Designing a minibinder against a DUF3718 protein

The target was a DUF3718 domain-containing protein from Pseudoalteromonas, or possibly a single domain of it. Its site was a mostly helical surface rich in positively charged side chains.

Target sequence: MHINKEATTFVAADSSPGTQVCMAVVSNKQLTLHKTIKDLHTNKHVIGKKLRCNNLSMNDFVALYDLDKSARFFNIEATTNTSIRDLAKVNKPMVVIMAGSK

Starting binder, 82 residues: SSAAERKRYLRIFGLDDEDFDALKKLLFKEKAAAGLPGASPETDKAILKSMLRDFYVSQNGKPISDSILESFAKVVVADVYQ

Predicted structure:
Amino acid sequence: MHINKEATTFVAADSSPGTQVCMAVVSNKQLTLHKTIKDLHTNKHVIGKKLRCNNLSMNDFVALYDLDKSARFFNIEATTNTSIRDLAKVNKPMVVIMAGSK
Amino acid sequence: SSAAERKRYLRIFGLDDEDFDALKKLLFKEKAAAGLPGASPETDKAILKSMLRDFYVSQNGKPISDSILESFAKVVVADVYQ
């Protein structure tokens, strides 16, 4: 199994509230994500359903980068379809990825 | 032991050891933002209980007992000041 995360660095695409949440999602830390959403005076359930990160639904975004704690935070069930995960893996040793709400 | 106790409380909140480290960092950030950089275990416990209470309600839709909040906050404070 190729590791698709240990060399990945995320950089914010802009300073919008949506991008701030996307950056908290990629941190994969439930407390940080909670604090970010609270500080932006928004709602976890709305965010989980409506926010798109890099034009991906929250479900797809957390699955693509294997963000299991952020998935748990939003009550998103892990996908057990291995062919979807295989298609998503990235073989780059060092990747800088822009994360944004668009 | 304190490590076993830490694991027990982390599990009650659906958290792990990385989240325990994040909780300590968030405590420091809250203290800095409030202008309270000094050592004060009582103030630290109050901040931690507030953060943990809010998180638990957000995740579970119901409150958790003050006794559990107090006990977990004490575990975190003990780790901070050891």
């Amino acid at each position: 199994m190729h590791i698709n995360k240990e060399a990945t660095t995320f950089v914010a695409a802009d300073s919008s509230p949506g991008t701030q949440v996307c950056m908290a999602v990629v941190s994969n830390k439930q407390l940080t994500l909670h604090k970010t959403i609270k500080d932006l005076h928004t709602n976890k359930h709305v965010i989980g359903k409506k926010l798109r990160c890099n034009n991906l639904s929250m479900n797809d975004f957390v699955a693509l980068y294997d963000l299991d704690k952020s998935a748990r935070f939003f009550n998103i069930e892990a996908t057990t379809n291995t062919s979807i995960r295989d298609l998503a893996k990235v073989n780059k040793p060092m990747v800088v990825i822009m994360a944004g709400s668009k | 032991s304190s490590a076993a106790e830490r694991k027990r409380y982390l599990r009650i909140f659906g958290l792990d050891d990385e989240d325990f480290d994040a909780l300590k960092k968030l405590l420091f950030k809250e203290k800095a933002a409030a202008g309270l950089p000094g050592a004060s275990p009582e103030t630290d416990k109050a901040i931690l209980k507030s953060m943990l209470r809010d998180f638990y309600v957000s995740q579970n839709g119901k409150p958790i007992s003050d006794s559990i909040l107090e006990s977990f906050a004490k575990v975190v404070v003990a780790d901070v000041y050891q």

Every structure here was generated by a model, and every effect on binding was predicted from those structures rather than measured.

At the start, the binder's Leu15, Leu23, Leu26 and Phe55 gathered around target Leu31, with Phe55 also reaching Gln30, His34 and Phe73. The binder's acidic residues formed salt bridges: Asp16 and Glu18 with target Lys69, Glu30 with Lys35, and Asp54 with Lys38. Each trial mutated the best binder so far, called the parent sequence, and was compared with it.

Trial 1. Gly14Asp + Phe55Trp made computed binding go down. In the binder's loop, Asp14 kept the glycine's backbone hydrogen bond to target Gln30 and added a salt bridge to Arg72. In helix 3, Trp55 touched the same target residues as phenylalanine had. Binder Asp19 came against target Leu31, while Leu15 lost touch with Gln30. The larger ring may have fitted poorly, or the loop may have needed glycine's flexibility; the pair could not be separated.

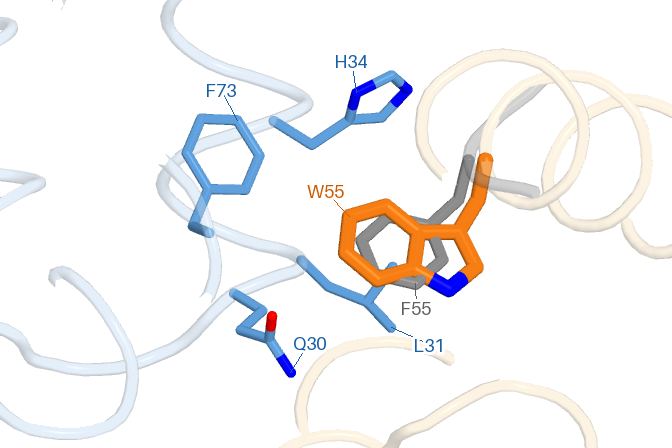
Phe55Trp beside target Gln30, Leu31, His34 and Phe73, with the old side chain in gray, the new one in orange and target residues in blue. Dashes in these pictures mark polar contacts in a single prediction; the description keeps to bonds found in a majority of the models.

Trial 2. With Leu26Val + Gln59Thr, predicted affinity decreased sharply, and no reliable bound arrangement emerged. Leu26, in binder helix 2, had rested against target Leu31 and Lys35. Gln59, in helix 3, had hydrogen-bonded to target Lys44 and lain against Phe73. Both replacements were shorter and branched close to the backbone, so either could have fallen short of its partners.

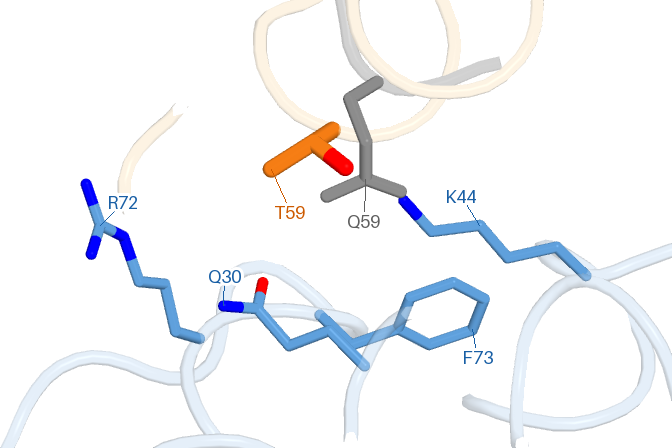
Gln59Thr with target Gln30, Lys44, Arg72 and Phe73.

Trial 3. Ser58Tyr decreased predicted affinity. The serine, in binder helix 3, had used its backbone to hydrogen-bond to target Lys44. Tyrosine lay against His34, Lys44 and Phe73 and bonded to the backbone of Lys44. These richer contacts did not explain the decline, although the ring may have been too bulky to sit comfortably.

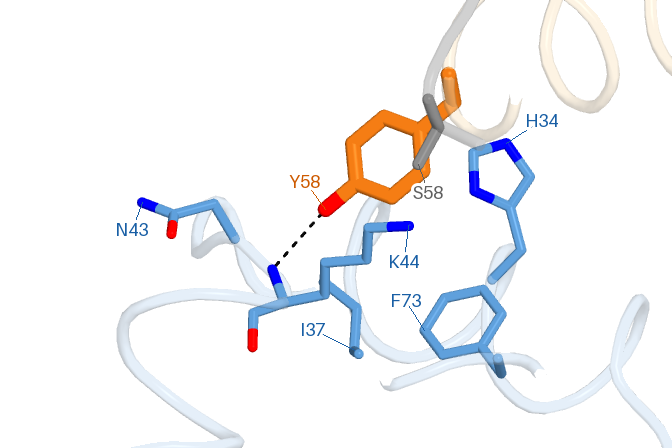
Ser58Tyr among target His34, Ile37, Asn43, Lys44 and Phe73.

Trial 4. Computed binding went down steeply with Phe55Leu, and the binder could not be placed with confidence. Phenylalanine had spanned target Gln30, Leu31, His34 and Phe73. Leucine was still hydrophobic but lacked the broad, flat ring, suggesting that this patch required a particular shape as well as a nonpolar surface.

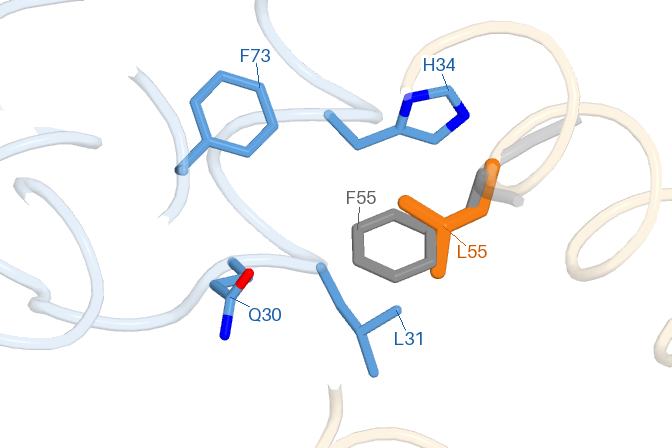
Phe55Leu with target Gln30, Leu31, His34 and Phe73.

Trial 5. Ser58Thr increased predicted affinity. In place of the serine's backbone hydrogen bond, threonine nestled against target His34 and Lys44. Nearby, binder Phe55 gained a backbone hydrogen bond to His34, and Gln59 settled against Lys44. One extra methyl group probably filled a small space that suited tyrosine less well. This variant became the parent sequence.

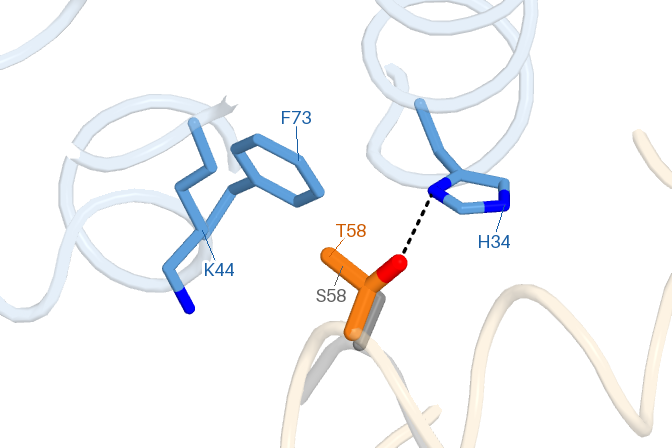
Ser58Thr next to target His34, Lys44 and Phe73.

Trial 6. Asp19Ala + Asp54Glu brought a large decrease in predicted affinity and left the binding geometry uncertain. In the parent sequence, Asp19 of helix 2 had a hydrogen bond to target Gln30 and a salt bridge to Lys69, neither of which an alanine side chain could make. Asp54 of helix 3 had paired with target Lys38; glutamate kept the charge but lengthened the reach. Losing Asp19 seemed the likelier cause, though it was not tested alone.

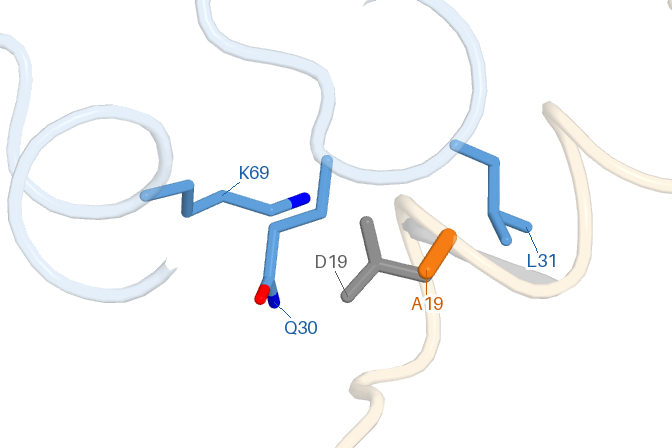
Asp19Ala, laid onto the earlier design's pose, with target Gln30, Leu31 and Lys69.

Trial 7. Under Leu15Phe + Glu30Met, computed binding went down. In the binder's loop, Phe15 retained leucine's contact with target Leu31 but not that with Gln30. In helix 2, Met30 lay against target Lys35, where glutamate had formed a salt bridge. A poorer fit in the loop, the lost charge pair, or both could have been responsible.

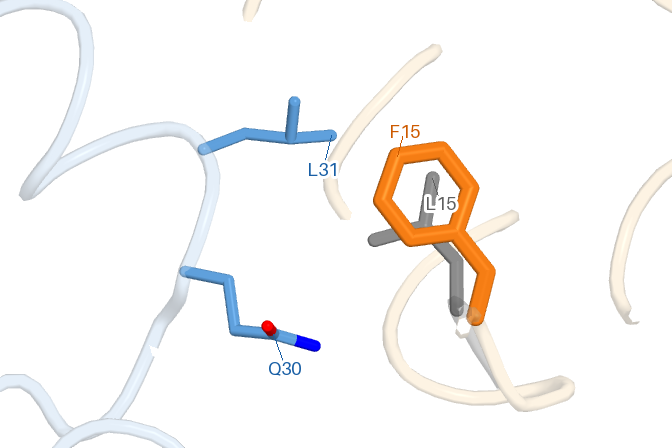
Leu15Phe beside target Gln30 and Leu31.

Trial 8. Ile64Thr left predicted affinity essentially unchanged. Neither side chain at this binder loop position made lasting contact with the target, which probably explained why a more polar residue mattered so little. The parent sequence kept isoleucine.

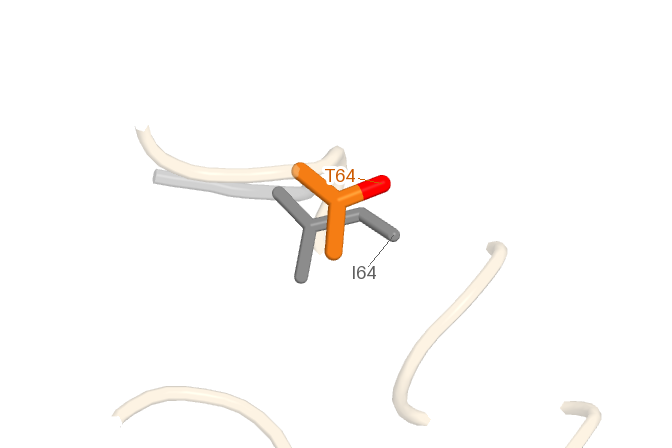
Ile64Thr, with no target residue close enough to draw.

Trial 9. Computed binding held steady with Val76Thr. This position in binder helix 4 lay outside the interface before and after, and threonine closely resembles valine in shape. Binder Ala22 picked up a contact with target Lys29, to no evident benefit, and the mutation was not kept.

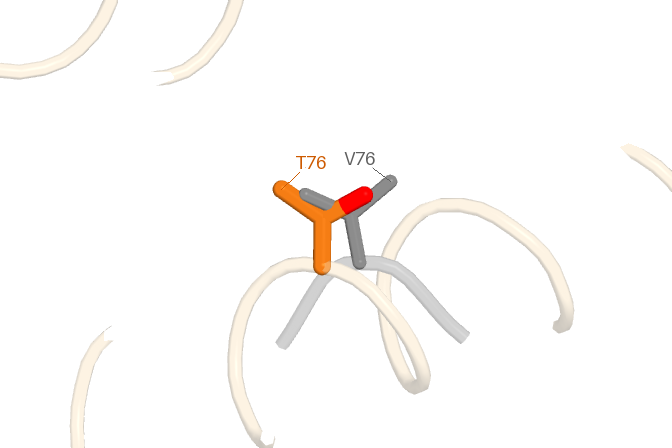
Val76Thr, with no target residue near enough to appear.

Trial 10. Phe55Asp made computed binding go down, and the binder adopted a different pose. Instead of covering target Gln30, Leu31, His34 and Phe73, residue 55 now touched Lys29 and Leu31, hydrogen-bonding to Thr32 and to the backbone of Leu31 and Thr32. A small charged group presumably could not replace the ring on its largely nonpolar patch. Because the pose had changed, the new bonds said little about the original arrangement.

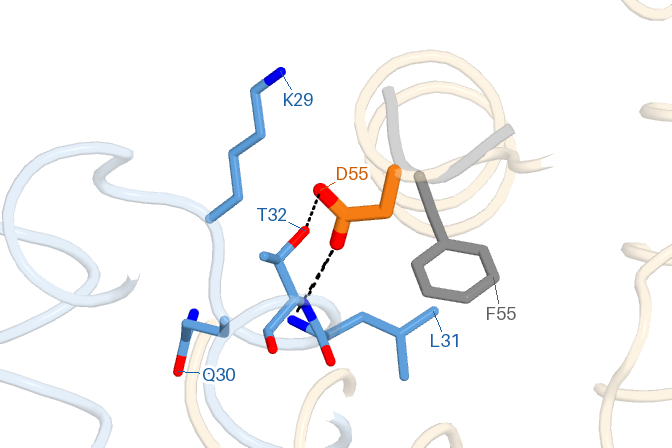
Phe55Asp, with the old binder laid onto the new pose, near target Lys29, Gln30, Leu31 and Thr32.

Trial 11. Predicted affinity decreased greatly with Phe55Gln, which yielded no trustworthy model of the complex. Glutamine had length, but offered a flexible chain with a polar tip where the ring had met target Leu31, His34 and Phe73. Together with the leucine and aspartate results, this pointed to a need for aromatic packing.

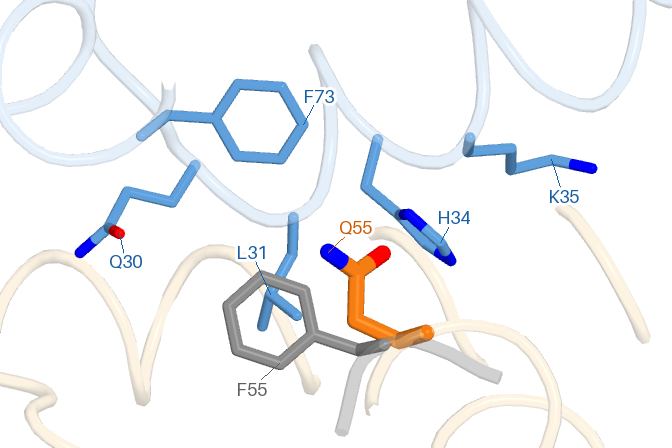
Phe55Gln, laid onto the earlier design's pose, with target Gln30, Leu31, His34, Lys35 and Phe73.

Trial 12. Leu15Pro sent computed binding far down. Leucine had lain against target Gln30 and Leu31, whereas proline only grazed Gln30. Binder Asp16 still touched target Lys69 but lost its salt bridge, and Gln59 lost a hydrogen bond to the backbone of target Phe73. New contacts from binder Asp19 and Ala22 to target Lys29 did not compensate. Proline probably both removed hydrophobic cover from Leu31 and distorted the loop.

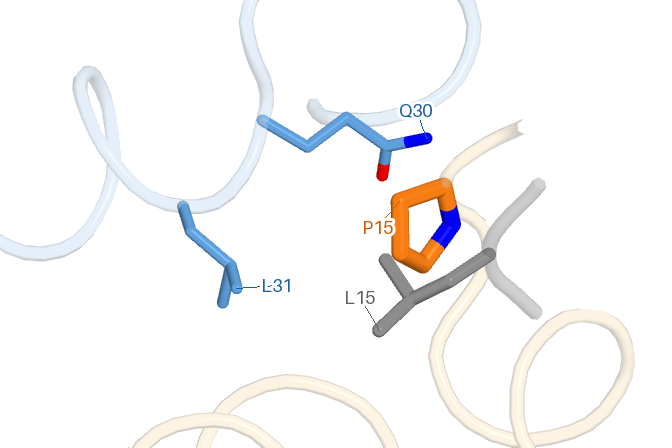
Leu15Pro beside target Gln30 and Leu31.

Trial 13. For Leu15Gln + Asp19Asn, predicted affinity decreased markedly, with no dependable placement of the binder. Gln15 put a polar amide where leucine had met target Leu31. Asn19 preserved aspartate's size but lacked the charge for a salt bridge with target Lys69. Each was a plausible cause, and their shares remained unknown.

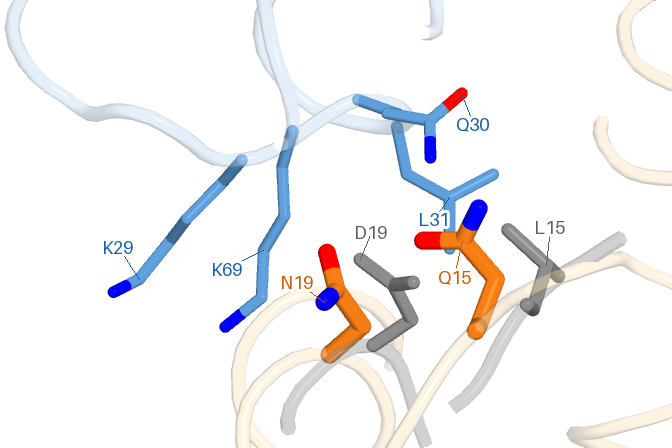
Leu15Gln + Asp19Asn with target Lys29, Gln30, Leu31 and Lys69.

Trial 14. Asp16Arg produced a large drop in computed binding, and the model found no convincing way to seat the binder. The aspartate, in the binder's loop, had formed a salt bridge with target Lys69. Arginine removed that attraction and likely introduced repulsion from Lys69 and nearby Arg72.

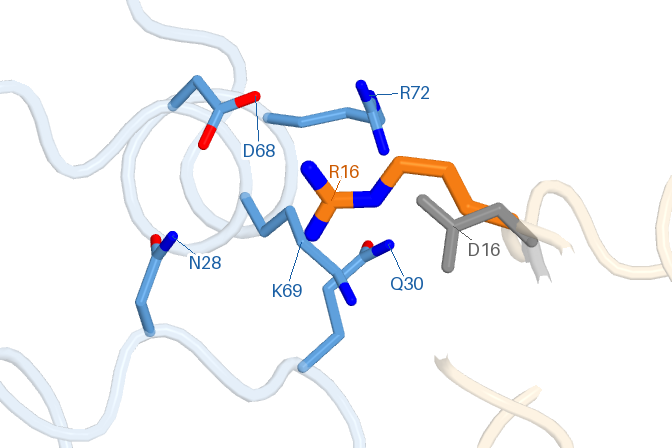
Asp16Arg, laid onto the earlier design's pose, with target Asn28, Gln30, Asp68, Lys69 and Arg72.

Trial 15. With Ala22Glu + Pro41Ala, computed binding went up. Ala22, in binder helix 2, had only brushed target Lys29; glutamate lay along it, formed a salt bridge with it and hydrogen-bonded to Thr32. Binder Asp16 also gained a salt bridge to target Arg72, while Leu15 lost contact with Gln30. Position 41, in helix 3, had no steady target contact in either form. Glu22 was the more obvious explanation, but an effect of Ala41 on the helix could not be excluded. Both mutations passed into the parent sequence.

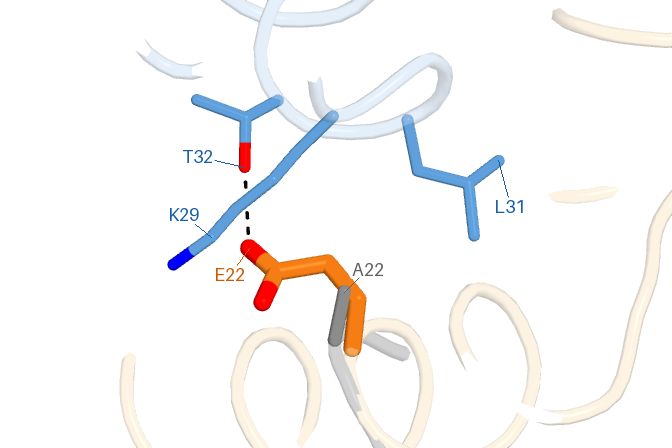
Ala22Glu with target Lys29, Leu31 and Thr32.

Trial 16. Val57Leu made no appreciable difference to predicted affinity. Although it sat between interface residues Phe55 and Thr58 in binder helix 3, neither valine nor leucine engaged the target. Neighbours along a helix point in different directions, so closeness in sequence need not mean contact. Valine was retained.

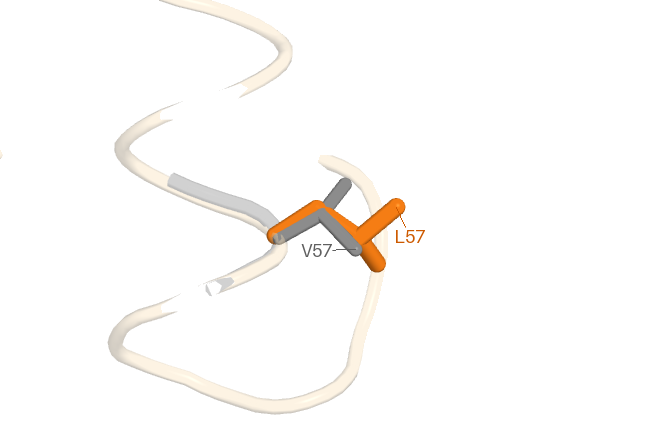
Val57Leu, with no target residue close enough to draw.

Trial 17. After Tyr9Leu, computed binding stayed about level. Neither residue at this position in binder helix 1 had persistent target contacts, so removing the ring apparently cost the interface nothing. The parent sequence stayed as it was.

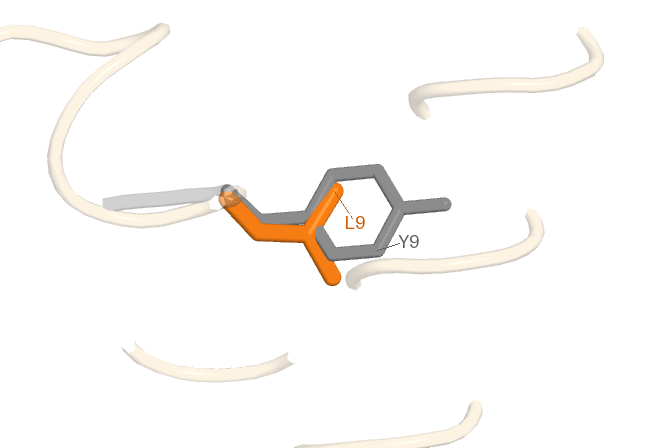
Tyr9Leu, with no target residue near enough to be shown.

Trial 18. Leu15Val + Glu22Trp decreased predicted affinity substantially. The shorter Val15 lost target Leu31 and scarcely reached Gln30. Trp22 lay against target Lys29 and Thr32 and still hydrogen-bonded to Thr32, but could not form the salt bridge. Binder Asp16 also lost target Arg72, and Asp19 lost its bonds to Gln30 and Lys69. Added contacts from binder Leu26 to target Lys35 and from Asp54 to His34 apparently could not offset these losses, which either mutation might have triggered.

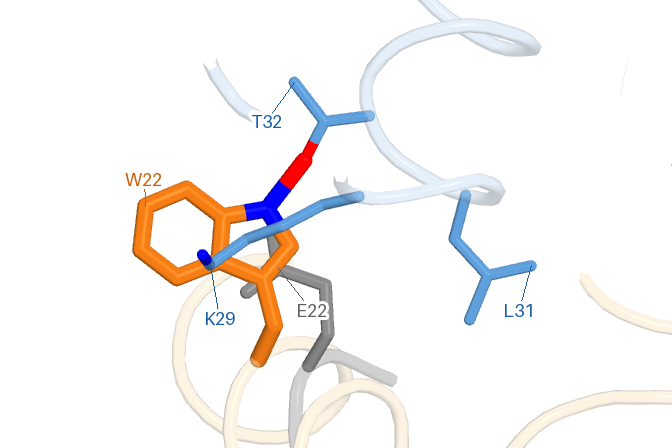
Glu22Trp with target Lys29, Leu31 and Thr32.

Trial 19. Computed binding went down heavily with Asp19Asn + Phe55Trp. Asn19 made only glancing contact with target Gln30 and Leu31, giving up aspartate's hydrogen bond and its salt bridge to Lys69. Trp55 covered the same patch as phenylalanine but lacked the backbone hydrogen bond to target His34. Binder Glu22 traded its salt bridge with target Lys29 for contacts with Leu31 and the backbone of Thr32. The bonds from binder Gly14 to target Gln30 and from Asp16 to Arg72 also disappeared. The polar network seemed to have slipped, though neither mutation could be singled out.

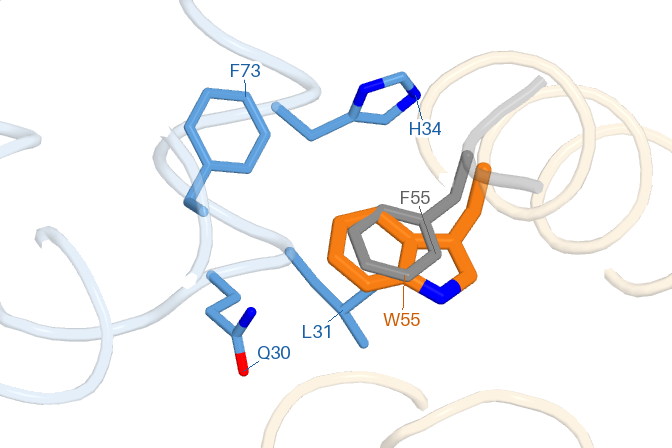
Phe55Trp with target Gln30, Leu31, His34 and Phe73.

The best design overall came from trial 15 and carried Ala22Glu + Pro41Ala + Ser58Thr. Its predicted affinity was far higher than that of the starting binder, and its interface was modelled with confidence.

Final sequence: SSAAERKRYLRIFGLDDEDFDELKKLLFKEKAAAGLPGASAETDKAILKSMLRDFYVTQNGKPISDSILESFAKVVVADVYQ

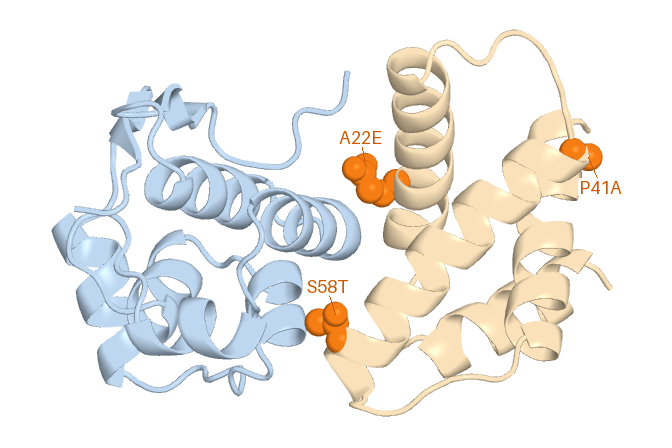
The whole final complex, with the target in pale blue, the binder in pale orange and side chains that differ from the start as orange spheres.

For this target, the predictions favored a closely fitted hydrophobic centre. Binder position 55 did best as phenylalanine, spanning target Gln30, Leu31, His34 and Phe73. Leucines at binder positions 15, 23 and 26 completed the cover over Leu31, although Leu23 was never varied and Leu26 was changed only in a pair. Beside them, a small threonine at 58 suited target His34 and Lys44, and the long, polar Gln59 reached Lys44 and Phe73.

Around that centre, the predictions favored acidic side chains facing the target's positive charges: binder Asp16 toward Lys69 and Arg72, Glu18 and Asp19 toward Lys69, Glu22 toward Lys29, and Glu30 toward Lys35. The evidence was most direct for Asp16, since Glu18 went untested and the others changed only alongside another mutation.

The changes to avoid, by these predictions, were nonaromatic residues at binder position 55, proline at 15, positive charge at 16 and a bulky ring at 58. Variants that included tryptophan at 55, another replacement for Leu15 or a neutral residue at 19 also fared worse, though always in combination. Single mutations away from the interface, at 9, 57, 64 and 76, left computed binding about where it was.